The binder covered a mixed surface of a DUF1697 domain-containing protein from Chloroflexi bacterium HGW-Chloroflexi-10, spanning loops, strands and neighbouring helices. All structures and binding outcomes here were predicted by computer, not measured.

Target: MEGGGMNSYVILMRGINVGGKNKIPMAELKLHHEELGFESVVTYIQSGNVVLRSDLDAEALSAKIEDMLPKKFTLNSSIIRVVALEYETFKKIVMQAPKEFGEDIANYRYNVIFLMNFSTTKAMEQIDARQGVDEVWQGDKAIYYRNSIPNASKSHLSKITQQPIYQFITIRNWNTTTKLLQLLEEHKI

Starting binder, an 84-residue miniprotein: DDDEEAEESLRELAREVLREYESHGIEGIEELAGGFPVDDIETEDDLAAAVLELFEAIDPELAIFMSDADALRIINEVFEEARQ

The starting binder met the target's Ile45–Ser47 loop through backbone hydrogen bonds, paired acidic side chains with the target's Arg109, and laid its fourth helix against the target's Val18, Leu157 and Ile171. All replacements below were made in the binder.

## Round 1

With Leu32 to Phe, Glu56 to Ala and Ile64 to Leu, recognition of the target was predicted to improve. In helix 2, Phe32 kept the backbone hydrogen bond to the target's Gln46 and added packing against it. In helix 3, Ala56 gave up a salt bridge to the target's Arg109, but the binder's Glu53 formed one instead. In helix 4, Leu64 reached the target's Tyr145 as well as Leu157 and Ser158. Fuller nonpolar contact may have helped, and all three replacements entered the current lead.

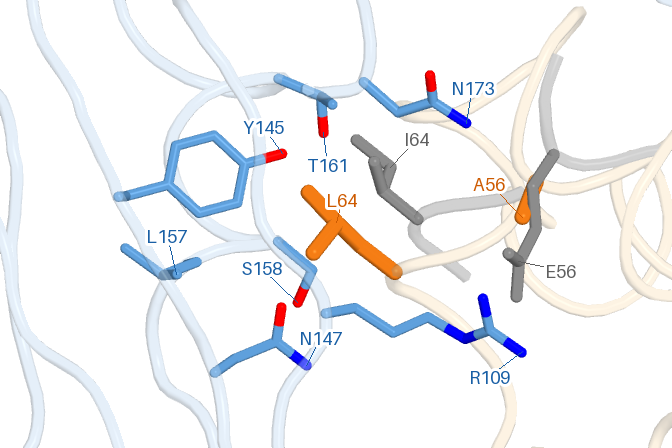
Ile64 to Leu and Glu56 to Ala near the target's Arg109, Tyr145 and Leu157, with old side chains gray, new ones orange and target residues blue. Dashes in these pictures mark polar contacts in a single prediction; the text goes by what most predictions agree on, which may be fewer bonds.

## Round 2

The form carrying Phe32 to Asn and Gly35 to Ile was predicted to grip the target far less tightly. No reliable bound arrangement emerged. Asn removed the ring that had rested on the target's Gln46, while Ile may have stiffened a loop skirting the target's Tyr44 and Ile45.

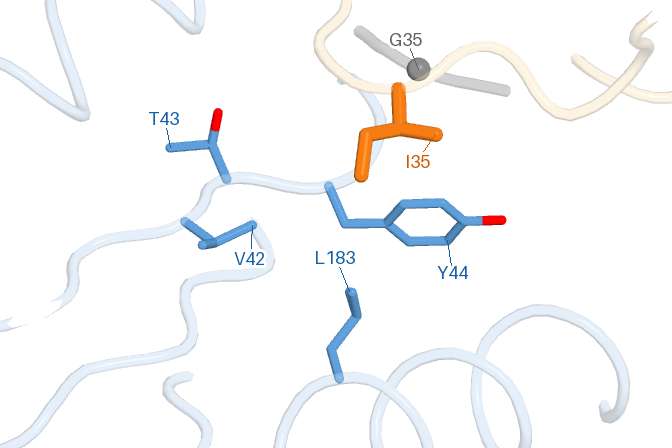
Gly35 to Ile beside the target's Thr43 and Tyr44.

## Round 3

For predicted binding, combining Asp2 to Val, Phe32 to Ser and Ile58 to Trp was strongly detrimental. Val2, in helix 1, made no lasting contact. Ser32 kept the backbone bond to the target's Gln46 but lost the packing. Trp58, in helix 3, spread beyond Gln46 to the target's Asn17 and Ser47, and the binder's Glu16 lost its salt bridge to the target's Lys23. The larger ring's extra reach evidently did not offset the losses.

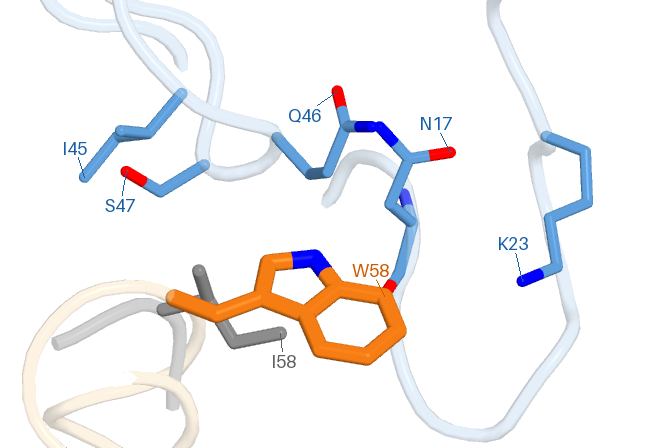
Ile58 to Trp near the target's Asn17, Gln46 and Ser47.

## Round 4

After Glu16 to Leu and Pro60 to Glu, predicted recognition deteriorated sharply. The binder could not be placed with confidence. Leu could not reproduce the salt bridge from helix 1 to the target's Lys23, and Glu put a charge where proline, in helix 4, had met the target's nonpolar Ile171. Either could have been costly.

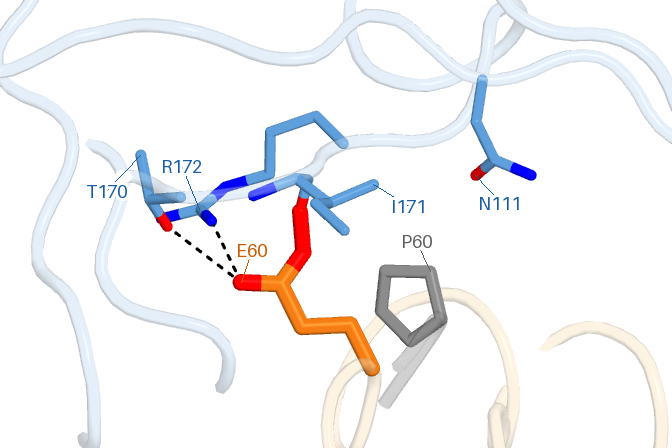
Pro60 to Glu near the target's Ile171 and Arg172.

## Round 5

The Glu12 to His, Pro60 to Phe form had a much weaker predicted grip. In helix 1, His12 only grazed the target's Lys23, where glutamate had made a salt bridge. Phe60 touched the target's Ser47 and Arg172 as well as Ile171, but the binder's Glu16 and Glu53 also lost their salt bridges. Lost charge pairing may have outweighed the added packing.

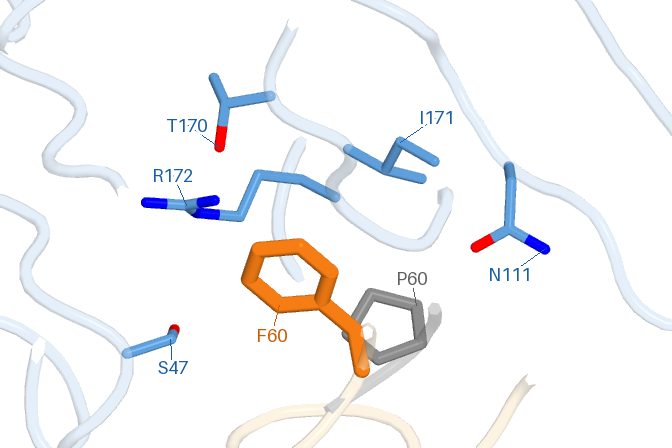
Pro60 to Phe among the target's Ser47, Ile171 and Arg172.

## Round 6

Replacing Glu12 with Ala and Glu16 with Tyr was highly detrimental to predicted binding. The complex had no dependable geometry. Both helix 1 glutamates had paired with the target's Lys23, which suggested that this lysine needed an acidic partner.

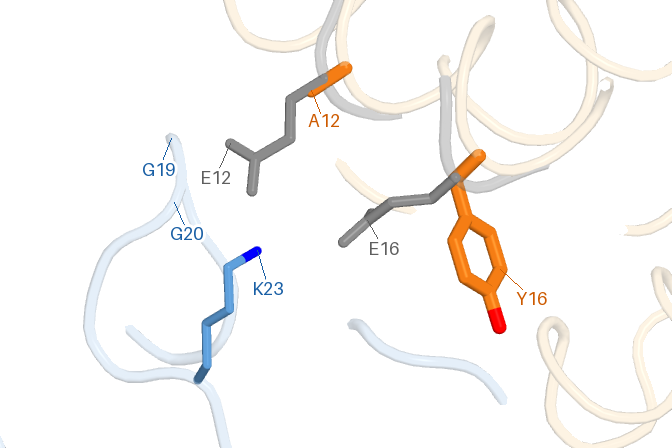
Glu12 to Ala and Glu16 to Tyr near the target's Gly19, Gly20 and Lys23.

## Round 7

With Glu12 to Tyr, Leu52 to Ile and Asp68 to Leu, recognition was expected to deteriorate. Tyr12 lay across the target's Gly19 and Gly20 and hydrogen-bonded to Lys23, but neither it nor the binder's Glu16 made a salt bridge there. Ile52, in helix 3, only brushed the target's Arg109, as leucine had. In helix 5, Leu68 lost aspartate's salt bridge to Arg109 and its contact with the target's Ile149. Neutral side chains seemed poor substitutes beside these positive charges.

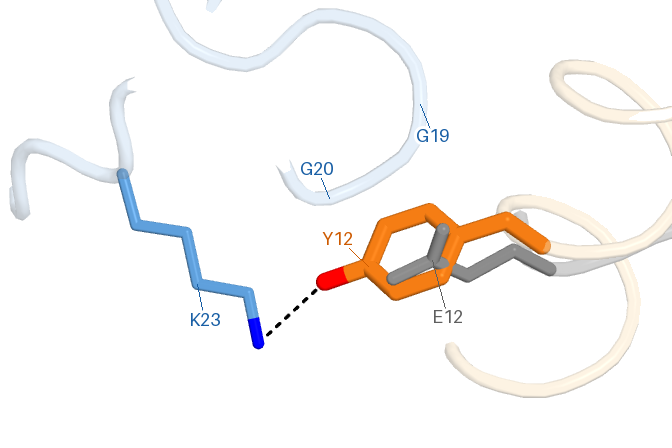
Tyr in place of Glu12, beside the target's Gly19, Gly20 and Lys23.

## Round 8

The form with Gly34 to Met, Glu53 to Ala and Ile58 to Leu held the target far less tightly in the prediction. Its placement was too uncertain to read contacts from. In the current lead, the loop residue Gly34 bonded backbone to backbone with the target's Ile45, Glu53 paired with the target's Arg109, and Ile58 rested on its Gln46. Any of these could have been disturbed.

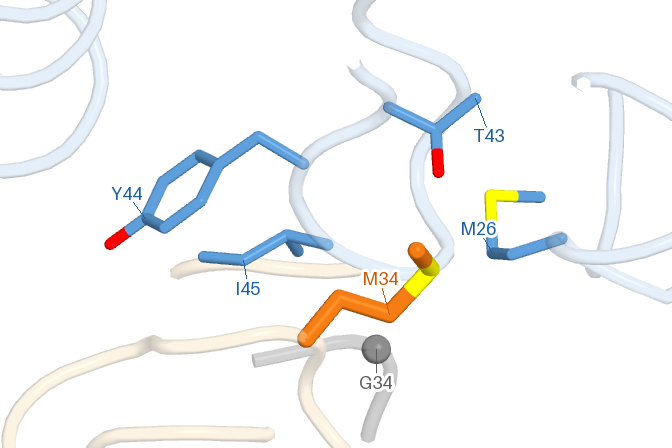
Gly34 to Met near the target's Met26, Tyr44 and Ile45.

## Round 9

For modelled binding, Ala33 to Pro with Glu61 to Arg was very detrimental. No convincing complex resulted. Proline lacks a backbone NH and may have distorted helix 2 beside the target's Ile45 and Gln46. Arg reversed the charge of a helix 4 residue that had leaned on the target's Tyr166 and Ile171.

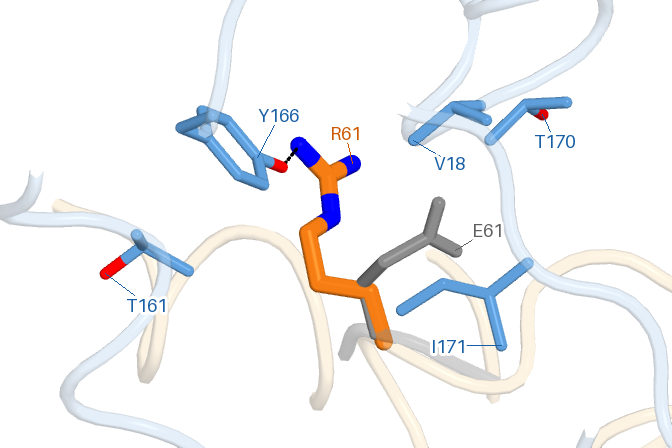
Glu61 to Arg near the target's Tyr166 and Ile171.

## Round 10

With Ala56 to Ile, Ala57 to Leu and Ser67 to Ala, computed recognition fell steeply. Ile56 retained only glancing contact with the target's Arg109, Leu57 pressed on its Ile45, and Ala67 lost serine's faint contact with its Ala152. The binder shifted, losing Gly34's backbone bond and Phe32's packing. The bulkier helix 3 side chains may have pushed it out of position.

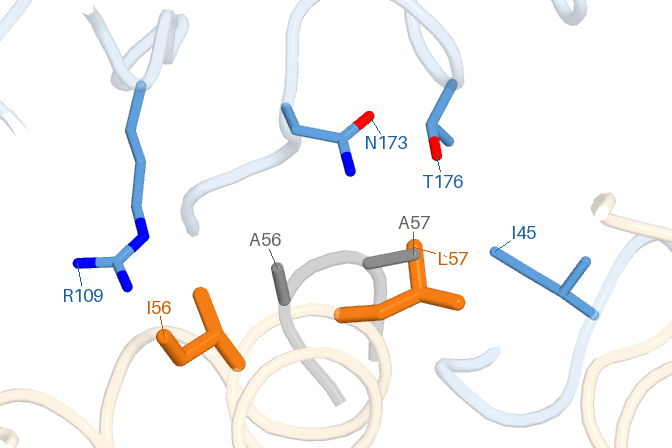
Ala57 to Leu and Ala56 to Ile near the target's Ile45, Arg109 and Asn173.

## Round 11

The form combining Pro60 to Val, Ala63 to Met and Ser67 to Thr was predicted to grip about as tightly as the current lead. Val60 kept contact with the target's Ile171 and added Arg172, so proline appeared dispensable. Met63, in helix 4, just reached the target's Arg109, and Thr67, in the following loop, settled against its Ala152 and Ser153. Why these additions brought no gain was unclear, and none was retained.

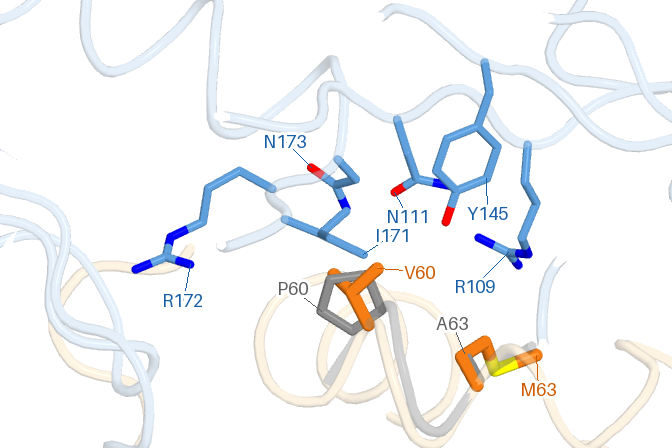
Pro60 to Val and Ala63 to Met near the target's Arg109, Ile171 and Arg172.

## Round 12

For predicted binding, Glu61 to Asp with Ser67 to Thr was beneficial. The shorter Asp61 gave up contact with the target's Ile171 but hydrogen-bonded to its Tyr166, whose hydroxyl suits a carboxylate. Thr67, with its extra methyl group, again met the target's Ala152 and Ser153. Both joined the current lead, their separate contributions unresolved.

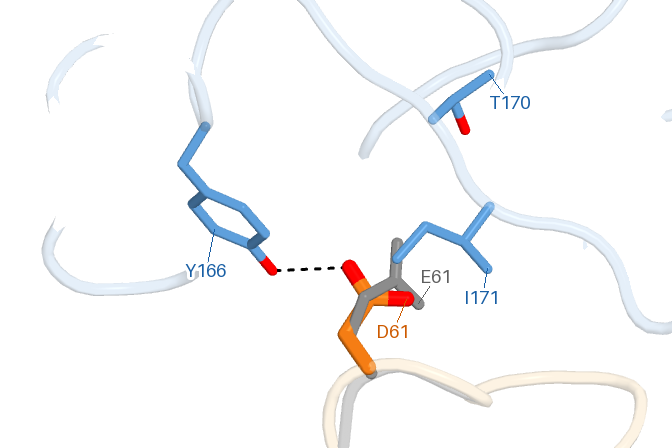
Glu61 to Asp beside the target's Tyr166 and Ile171.

## Round 13

Following Glu16 to Asn, Gly34 to Phe and Asp61 to Arg, recognition was predicted to deteriorate greatly. Asn16 lost the target's Lys23, although the binder's Glu12 paired with it instead. Phe34 touched the target's Met26 and Gln46 but forfeited the backbone bond to Ile45. Arg61 stayed against the target's Tyr166 without a hydrogen bond. The new packing apparently could not make up for the lost polar bonds.

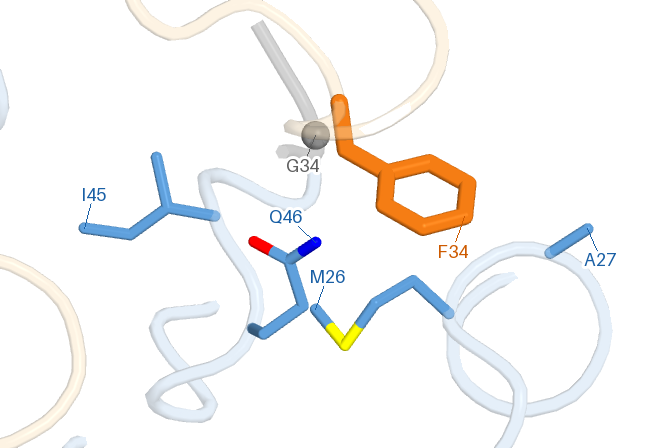
Gly34 to Phe near the target's Met26, Ile45 and Gln46.

## Round 14

The Glu5 to Arg, Asp61 to Pro and Phe65 to Met form had a far looser modelled grip. Arg5, in helix 1, lost a marginal contact with the target's Val18. Pro61 met the target's Thr161 and Ile171 but could not hydrogen-bond to Tyr166. Nearby in helix 4, Met65 kept the target's Ser158 but lost Thr161, and the binder's Thr67 came away from the surface. This stretch seemed to fit less well overall.

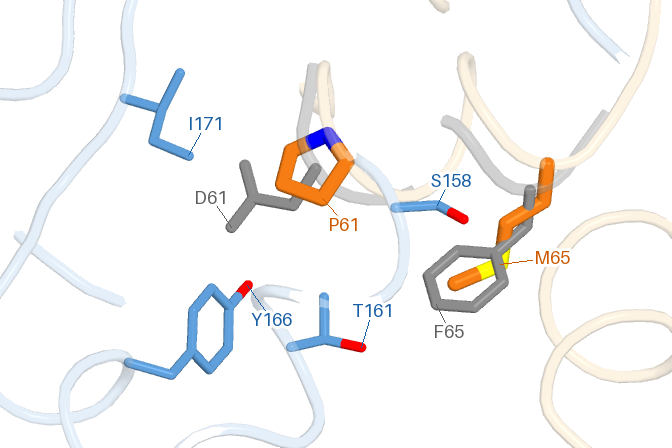
Asp61 to Pro and Phe65 to Met near the target's Ser158, Thr161 and Tyr166.

## Round 15

Pairing Leu62 to His with Ala63 to Phe was beneficial for predicted binding. In helix 4, His62 made no lasting contact where leucine had skimmed the target's Val18, which the binder's Asp59 now touched. Phe63 lay against the target's Arg109, which alanine had not reached, while the binder's Ala56 lost contact with it. Aromatic rings pair well with arginine's flat, charged end, a plausible but untested reason for the gain. Both replacements passed into the current lead.

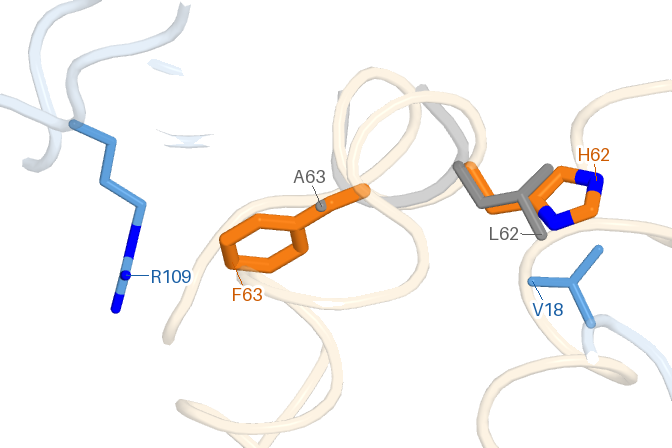
Ala63 to Phe and Leu62 to His near the target's Arg109 and Val18.

## Round 16

With Ala33 to Gly, Leu52 to Phe and Leu64 to Ser, expected recognition worsened greatly. Gly33 preserved the backbone bond to the target's Gln46, while Phe52 lost a faint contact with its Arg109. Ser64 still touched the target's Leu157 and Ser158 but no longer Tyr145, and the binder's Glu53 lost its salt bridge. Small, polar serine probably left this largely nonpolar patch underfilled.

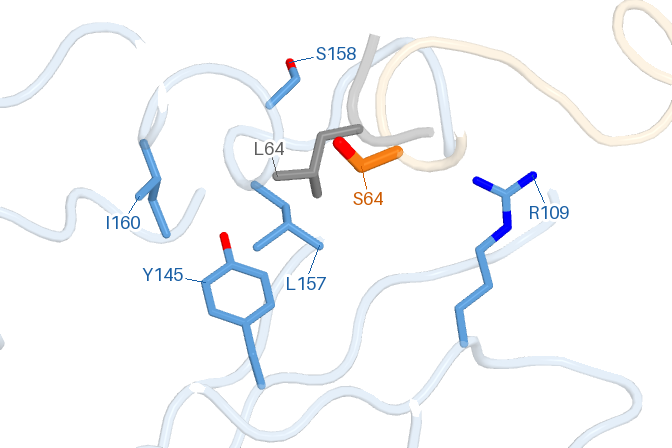
Leu64 to Ser near the target's Tyr145, Leu157 and Ser158.

## The resulting design

The best design came from round 15 and was predicted to bind far better than the start. It carried Leu32 to Phe, Glu56 to Ala, Glu61 to Asp, Leu62 to His, Ala63 to Phe, Ile64 to Leu and Ser67 to Thr.

Final binder: DDDEEAEESLRELAREVLREYESHGIEGIEEFAGGFPVDDIETEDDLAAAVLELFAAIDPDHFLFMTDADALRIINEVFEEARQ

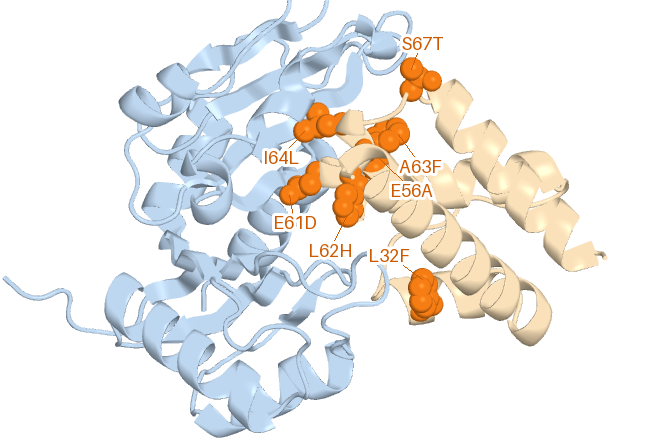
The whole final complex, with the target pale blue, the binder pale orange and side chains that differ from the start as orange spheres.

## What this target wants

Because replacements always came in groups, preferences at single positions remain inferences. The predictions favored acidic partners for the target's positive charges: the binder's Glu16 for Lys23, and its Glu53 and Asp68 for Arg109, with the aromatic Phe63 alongside. At the target's Ile45–Ser47 loop, they favored backbone hydrogen bonds from the binder's Ala33 and Gly34, flanked by nonpolar Phe32, Phe36 and Ile58.

Along helix 4 and the loop beyond, they favored a compact nonpolar residue at binder position 60 for the target's Ile171, Asp61 for Tyr166, Leu64 for Tyr145 and Leu157, Phe65 for Ser158 and Thr161, and Thr67 for Ala152 and Ser153.

They disfavored designs that removed acids from binder positions 12, 16, 53, 61 or 68, added bulk at 34, 35 or 57, or put small polar residues at 32 or 64. Extra packing was generally a poor trade when it cost a salt bridge or a backbone hydrogen bond that nothing replaced.